The site on this periplasmic chaperone from Haemophilus influenzae HK1212 mixes two kinds of chemistry. Hydrophobic valine and methionine side chains lie among strands and loops that also carry lysine, arginine and aspartate, so a binder has to cover nonpolar surface while accommodating the charges beside it. The binder here is a 113-residue nanobody. All structures and changes in binding below come from computation, not experiment.

Target sequence: MLDIPPKPSKAFLESNQNFLQFAVRSRLKFFYRPENLPMKPEEAYKMVRWQAVSNGVNVNNPTPYYLSYVSAEVNRTPLKKVRMVAPFSQAVFEGKGTHKGDKLKWYLVNDYGGDSTGEAVLQ

Starting nanobody: EVQLVESGGGVVQPGGSLRLSCVASRITFEDSAMAWYRQTPGNQRDWLATILSEGGALYADSVKGRFTVSRDNAKNTVYLQMNSLRPEDTALYYCRDKLRKYWGQGTLVTVSS

Here is the predicted structure of the unmutated complex.
């Protein structure tokens, strides 16, 4: 039988919960401090790489921003499974007949509730 | 014609909670981002929250931590759970289909002692 460590006390969990929450807030503030100023959101949109893959389009977000896509289309055909792409992450937006060189149009909402649209060429 | 209908507004004391609902008719919105806004007399509509079709959520700083947006696609409904309400939250609350650009008619929330 595997030895299971004792369950932490209630006081310890509450203390570590408070430290964890404080550390998350401190990390977020540090992330946006002058030494590590994030790029402008407009610049982030341009850094996203859109690659044609067999089942649609791979979306590579190399930026520190969450990119909250509402829609994307290739050759006037909407992609499916369009979603938020986390910082430094990838996702596949599903579609058929996507090829390198195709034009993609995207639509996202920003962190201030505004809308942004743009275009890209599938790689 | 598509209609978005908000409900759940009412009068509540400061510190209280309300849950707003937004139901679409004649379309489903499972493929759309849905958003909540509010408006006070003489002011522009303020964005509060957006929930994406896959469930990711964004919040304005003024409500982050107090409000939660959620969706139930089976019921064609989006919710706004509002906790720790303050008098400045008094407003007419609207939902919006961000993909199709429809607005609801609004539901009134009054926070007063």
């Amino acid at each position: 039988m595997l030895d299971i460590p004792p369950k932490p006390s209630k006081a310890f969990l509450e203390s570590n919960q408070n430290f964890l929450q404080f550390a998350v807030r401190s990390r977020l503030k540090f992330f946006y401090r002058p030494e590590n100023l994030p790029m402008k959101p407009e610049e982030a949109y341009k850094m996203v790489r859109w690659q044609a893959v067999s089942n649609g389009v791979n979306v590579n977000n190399p930026t520190p921003y969450y990119l909250s896509y509402v829609s994307a289309e290739v050759n006037r055909t909407p992609l499916k499974k369009v979603r938020m792409v986390a910082p430094f992450s990838q996702a596949v937006f599903e579609g058929k007949g996507t090829h390198k060189g195709d034009k993609l149009k995207w639509y996202l909402v920003n962190d201030y509730g505004g809308d942004s649209t743009g275009e890209a060429v599938l790689q | 014609e598509v209609q978005l209908v908000e409900s759940g507004g009412g009068v509540v004391q400061p510190g209280g909670s309300l849950r707003l609902s937004c139901v679409a008719s004649r379309i489903t919105f499972e493929d759309s981002a849905m958003a909540w806004y509010r408006q006070t007399p003489g002011n522009q509509r303020d964005w509060l929250a957006t929930i994406l079709s896959e469930g990711g959520a964004l919040y304005a700083d003024s409500v982050k931590g107090r409000f939660t947006v959620s969706r139930d696609n089976a019921k064609n409904t989006v919710y706004l759970q509002m906790n720790s309400l303050r008098p400045e939250d008094t407003a007419l609350y609207y939902c919006r289909d961000k993909l199709r650009k429809y607005w609801g008619q609004g539901t009134l929330v009054t926070v007063s002692s």

Numbering is sequential along each chain, without an antibody scheme, and residues are the nanobody's unless marked as the target's. At the start, A33 in CDR1 and L99 in CDR3 rest on target V70, CDR2 lies against target S68, R83 and M84, and framework W47 covers target D111, Y112 and G113. Each variant is built on and compared with the working design, the best one so far.

## Variant 1: E54W

The predicted effect of E54W on binding is a reduction. In CDR2, E54 lies against target R83 and hydrogen-bonds to the backbone of target M84. With tryptophan there is no reliable pose, perhaps because a bulky, uncharged ring cannot replace a carboxylate beside the arginine.

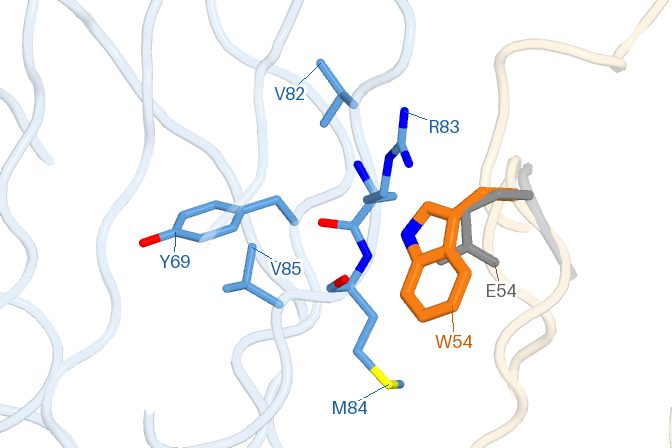
E54W overlaid on the earlier pose near target R83 and M84, with the old side chain gray, the new one orange and target residues blue. In every panel, a dashed line is a polar contact in that particular model; the text goes by what most predictions agree on, which may be fewer bonds.

## Variant 2: T50S, Y59L, L99S

With T50S, Y59L and L99S, the binder is likely looser than the working design. In CDR2, T50 and Y59 only graze target V109 and D111, respectively, while L99 sits against target V70. The variant cannot be placed with confidence. Losing nonpolar cover on that valine is a plausible cause, though the substitutions are not separated.

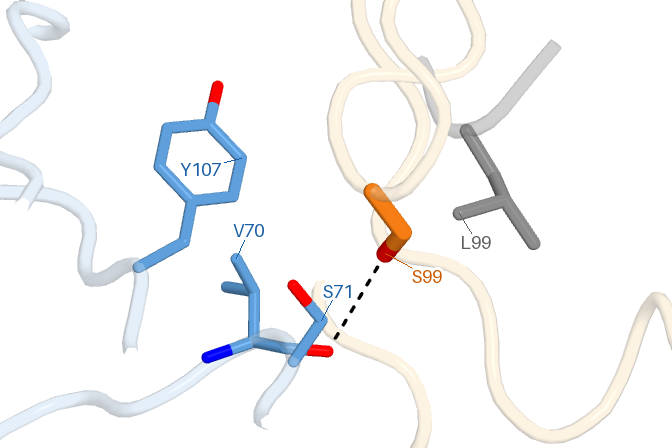
L99S with target V70, S71 and Y107.

## Variant 3: L52Q

Per the model, L52Q probably lowers affinity. L52 in CDR2 nestles against target S68 and M84, and glutamine leaves the pose uncertain. A polar amide seems a poor replacement for leucine beside the methionine.

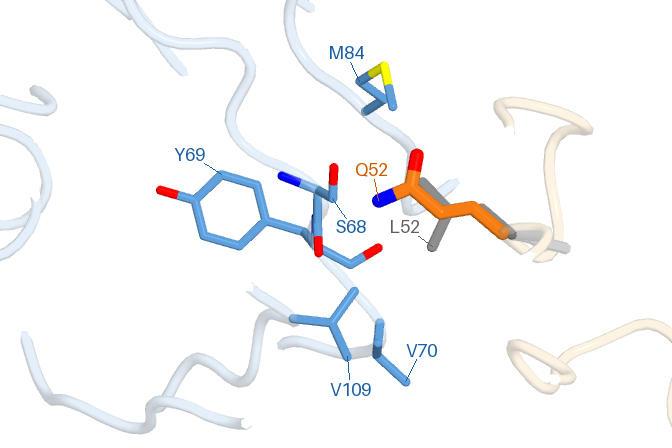
L52Q overlaid on the earlier pose near target S68 and M84.

## Variant 4: L52I, L58F, Y59N

Carrying L52I, L58F and Y59N, the binder is expected to attach less firmly. Both CDR2 leucines touch target M84, and Y59 brushes target D111. No convincing complex emerges. Positions 52 and 58 stay hydrophobic, so shape may matter there, but Y59N could also be responsible.

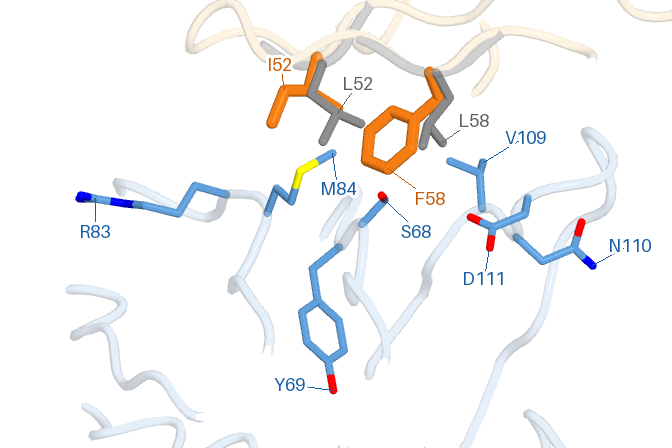
L58F and L52I overlaid on the earlier pose near target S68, M84 and V109.

## Variant 5: A57G, K101F

The computed effect of A57G and K101F is about neutral. Glycine gives up the light touch of A57 in CDR2 on target M84. In CDR3, K101 grazes target Y107, whereas F101 lies on target K105 and T117 in a different pose. The new contacts bring no clear gain, and the starting nanobody remains the working design.

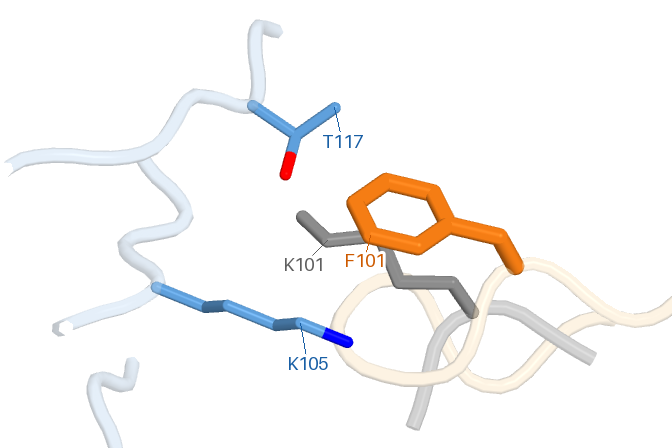
K101F with target K105 and T117, the old binder overlaid on the new pose.

## Variant 6: E54D, K98L, L99V

With E54D, K98L and L99V, the binder is likely tighter. D54 stays against target R83 but lacks the hydrogen bond to the target M84 backbone. In CDR3, position 98 trades a salt bridge with target D115 for leucine contact with target V70, which V99 also touches. Fuller nonpolar cover of that valine may outweigh the lost polar bonds, although no substitution can be credited alone. All three enter the working design.

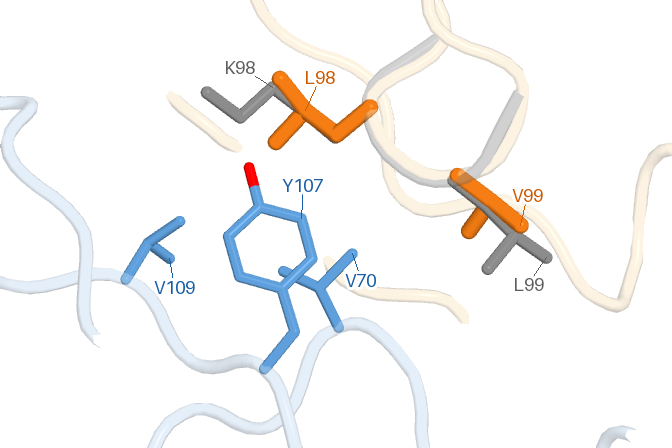
K98L and L99V with target V70, Y107 and V109, the old binder overlaid on the new pose.

## Variant 7: G56N

Per the model, G56N probably boosts affinity by a large margin. G56 in CDR2 makes no lasting contact, whereas asparagine settles against target M84, and D54 now hydrogen-bonds to that methionine's backbone. The added side chain may both fill a gap and steady the loop. N56 is carried forward.

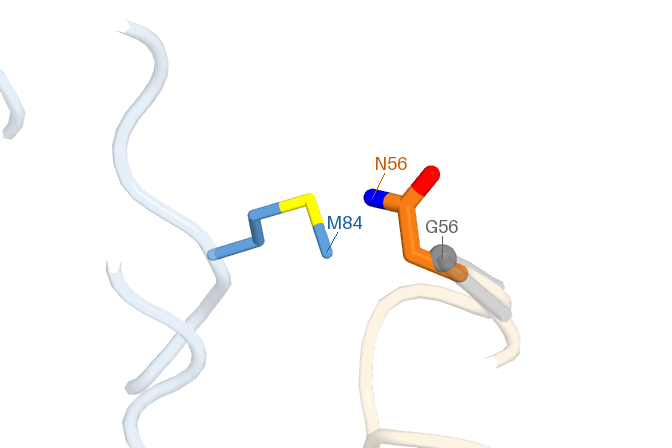
G56N with target M84.

## Variant 8: D31G, N56H, L58P

Carrying D31G, N56H and L58P, the binder is predicted to attach far less firmly. Beforehand, D31 in CDR1 grazes target K80, N56 rests on target M84, and L58 skims target S68, M84 and V109 through D111. Afterward the pose is unresolved. Histidine may fit poorly, or proline, which lacks a backbone NH, may distort CDR2; their effects cannot be told apart from that of D31G.

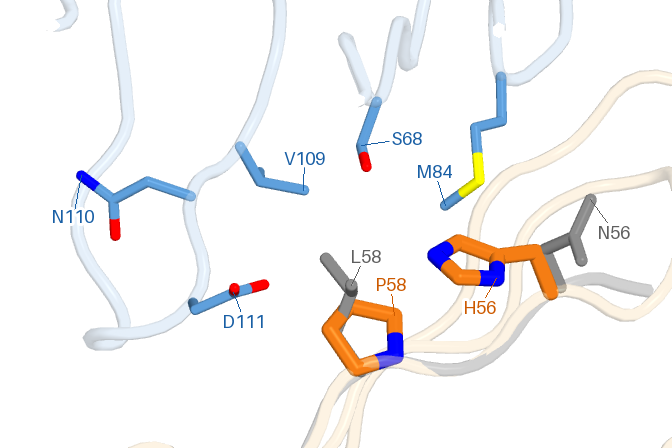
L58P and N56H overlaid on the earlier pose near target S68, M84 and V109.

## Variant 9: D31N, V99I

The modelled effect of D31N and V99I is weaker binding. N31 brushes target K81 as well as K80. V99 only just reaches target V70 in the working design, while I99 presses on target V70 and S71, and the pose shifts. Added contact does not help, possibly because isoleucine displaces the binder or because the charge near target K80 is gone.

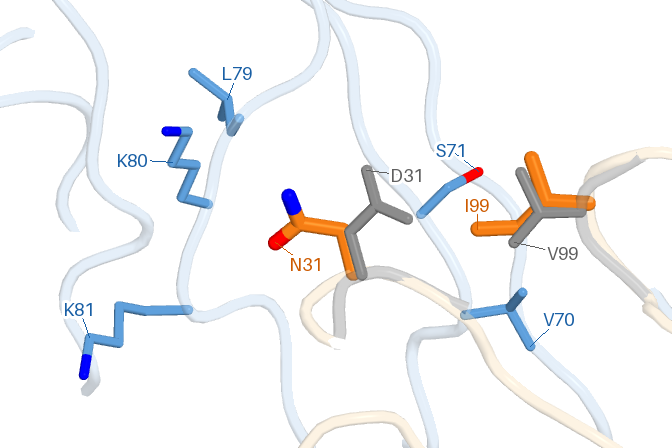
V99I and D31N with target V70, S71, K80 and K81, the old binder overlaid on the new pose.

## Variant 10: L98E

With L98E, the binder is likely much looser. L98 covers target V70, and glutamate yields no dependable pose. Burying a carboxylate against valine should be costly, and target D115, the partner of the original lysine, may repel it too.

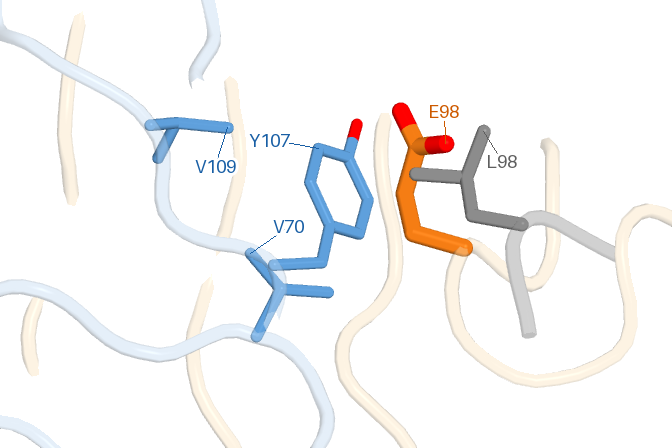
L98E with target V70, Y107 and V109.

## Variant 11: S53A, R100N

Per the model, S53A and R100N together probably raise affinity. In CDR2, S53 hydrogen-bonds to the backbone of target V82, a residue that alanine merely grazes. Position 100 in CDR3 has no stable contact before or after. The pose shifts and V99 closes onto target V70, so the benefit may come from how the binder seats, since the substituted residues' own contacts do not explain it. Both join the working design.

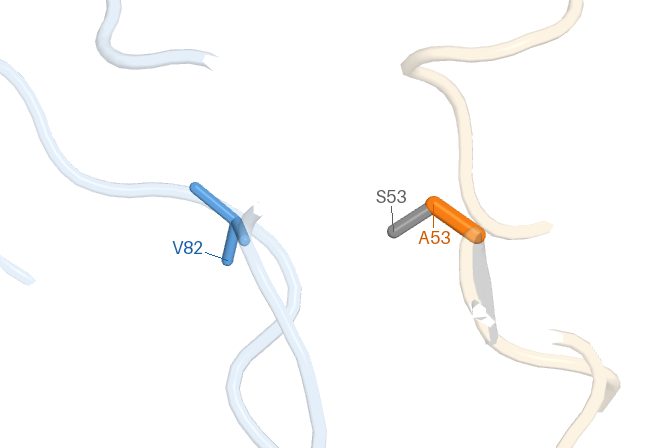
S53A with target V82, the old binder overlaid on the new pose.

## Variant 12: L98T

Carrying L98T, the binder is expected to hold less firmly. Threonine keeps contact with target V70 and adds a backbone hydrogen bond to target Y107. That bond apparently does not make up for leucine's larger nonpolar surface.

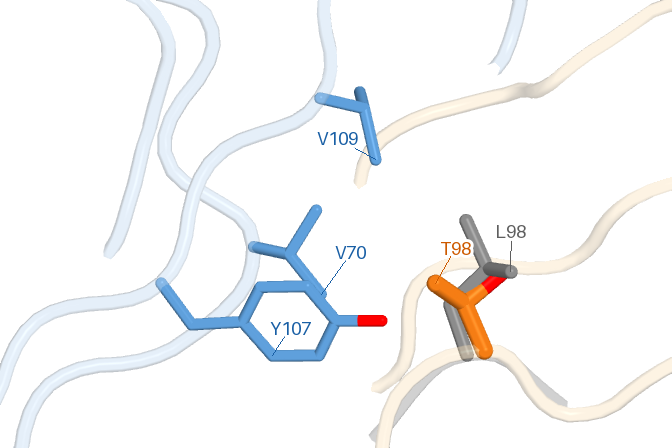
L98T with target V70, Y107 and V109.

## Variant 13: T28Y, D31K, V99A

The predicted effect of T28Y, D31K and V99A is a large reduction in binding. In the working design, T28 in CDR1 brushes target K80, D31 forms a salt bridge with it, and V99 lies on target V70. The variant has no trustworthy pose. Lysine facing lysine and thinner cover on the valine are both plausible contributors.

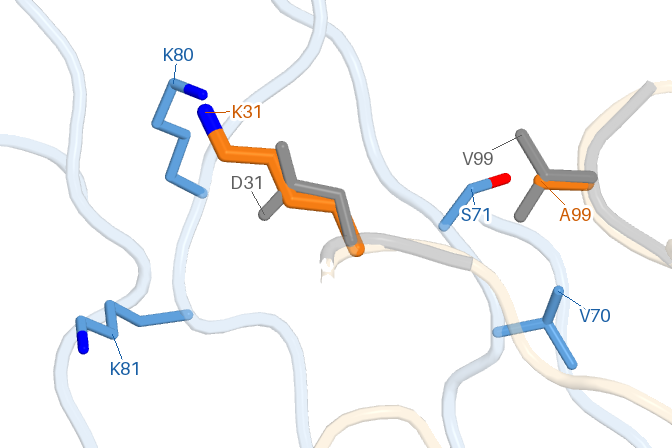
D31K and V99A overlaid on the earlier pose near target K80 and V70.

## Variant 14: N56M

With N56M, the binder is likely far looser. Methionine touches target M84 just as asparagine does, but the pose shifts. That contact does not explain the loss; the compact, polar asparagine may hold CDR2 in a shape that the longer chain does not.

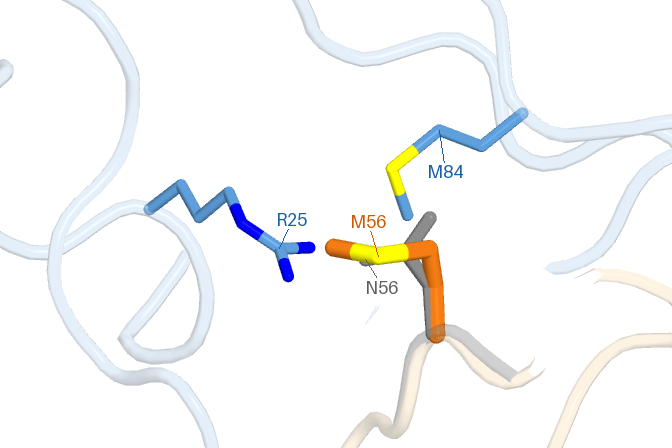
N56M with target R25 and M84, the old binder overlaid on the new pose.

## Variant 15: D31E, L58W

Per the model, D31E and L58W probably lower affinity sharply. E31 still touches target K80 and hydrogen-bonds to the backbone of target K81, but the salt bridge is lost. W58 presses on target S68, M84 and V109 through D111, which leucine only skims, and hydrogen-bonds to the backbone of target N110. The pose shifts, suggesting that the extra contact may come at the expense of the overall fit.

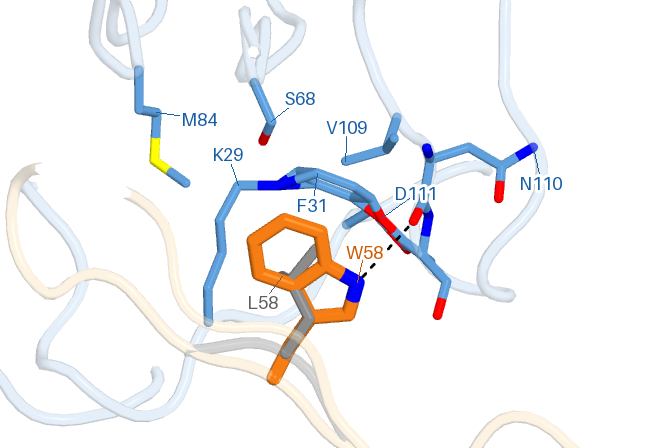
L58W with target S68, M84, V109, N110 and D111, the old binder overlaid on the new pose.

## Variant 16: D31W, L52I, D54Y

Carrying D31W, L52I and D54Y, the binder is predicted to attach much more weakly. Aromatic rings replace the aspartates that form salt bridges with target K80 and R83, with D54 also bonded to the target M84 backbone. Isoleucine moves the branch point of the side chain lying on target S68 and M84. No pose is well defined, and the lost charge pairs are a likely, though not isolated, cause.

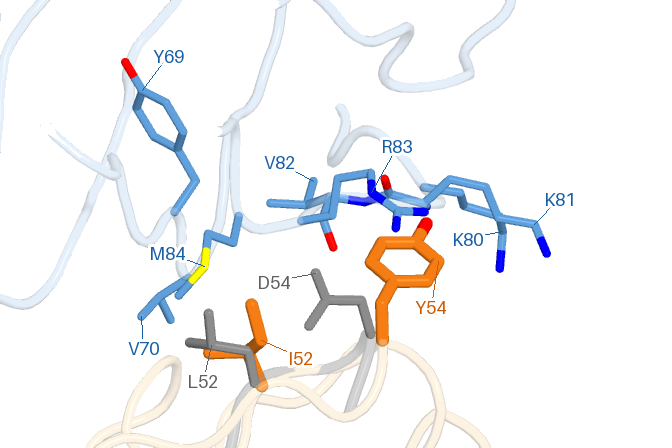
L52I and D54Y overlaid on the earlier pose near target R83 and M84.

## Variant 17: D31N, D54E

The computed effect of D31N and D54E on binding is a reduction. N31 loses hold of target K80. E54 keeps its contact with target R83 and its hydrogen bond to the target M84 backbone, but not the salt bridge. Framework K64 also comes close to the like charge of target K7. Aspartate's charge at 31 and its shorter reach at 54 may both matter.

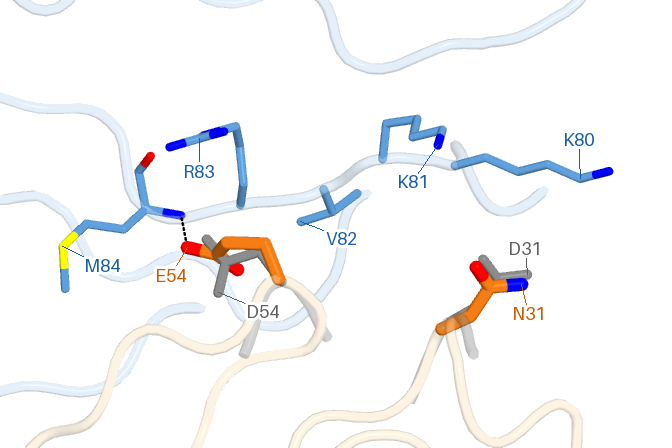
D54E and D31N with target K80, R83 and M84.

## Variant 18: A33F, L98I

With A33F and L98I, the binder is likely much looser. A33 and L98 both rest on target V70, and the variant cannot be positioned reliably. Phenylalanine may crowd a space that suits alanine, though isoleucine's different branching could contribute.

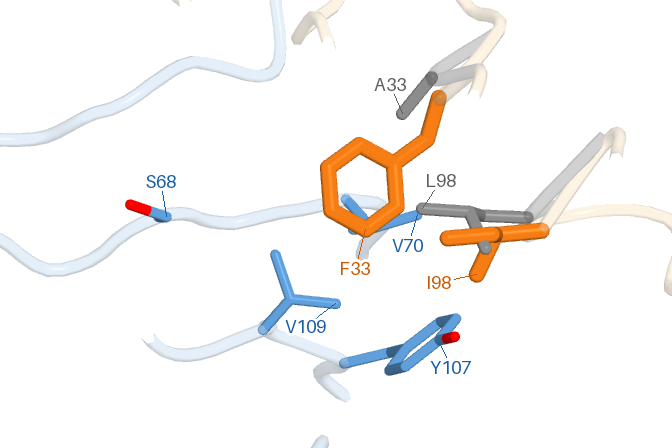
L98I and A33F overlaid on the earlier pose near target V70, Y107 and V109.

## The resulting design

The best design overall is variant 11, carrying S53A, E54D, G56N, K98L, L99V and R100N. It is predicted to bind far better than the starting nanobody, with a confidently modelled interface.

Final sequence: EVQLVESGGGVVQPGGSLRLSCVASRITFEDSAMAWYRQTPGNQRDWLATILADGNALYADSVKGRFTVSRDNAKNTVYLQMNSLRPEDTALYYCRDLVNKYWGQGTLVTVSS

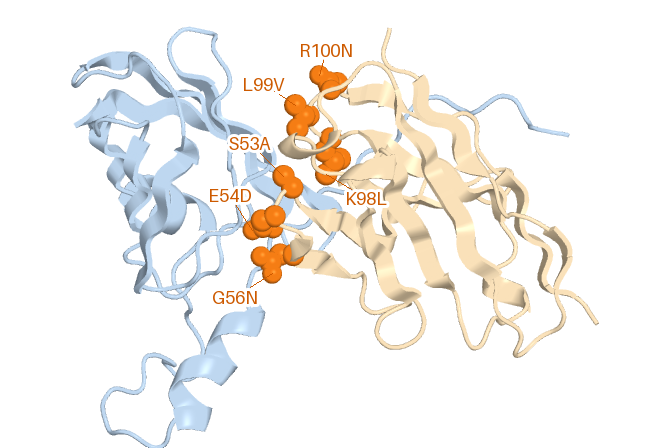
The whole final complex, with the target pale blue, the binder pale orange and side chains that differ from the start as orange spheres.

## What the target wants

The predictions favor close-fitting cover of two nonpolar residues. Target V70 takes small and medium aliphatic side chains at A33, L98 and V99, with leucine preferred over threonine or glutamate at 98. Target M84 takes L52 and N56, where glutamine and methionine, respectively, fare worse.

Around these, the predictions favor short acidic side chains: D31 for target K80, and D54 for target R83 and the M84 backbone, though the evidence comes mostly from combined substitutions. K101 hydrogen-bonds to target Y107, and W47, never varied, covers target D111 through G113.

The predictions argue against giving up those salt bridges, putting polar groups in place of the leucines at 52 and 98, and adding bulky rings in CDR1 or CDR2. An extra contact or hydrogen bond is no sure gain here, as several variants acquire one and are still predicted to bind less well.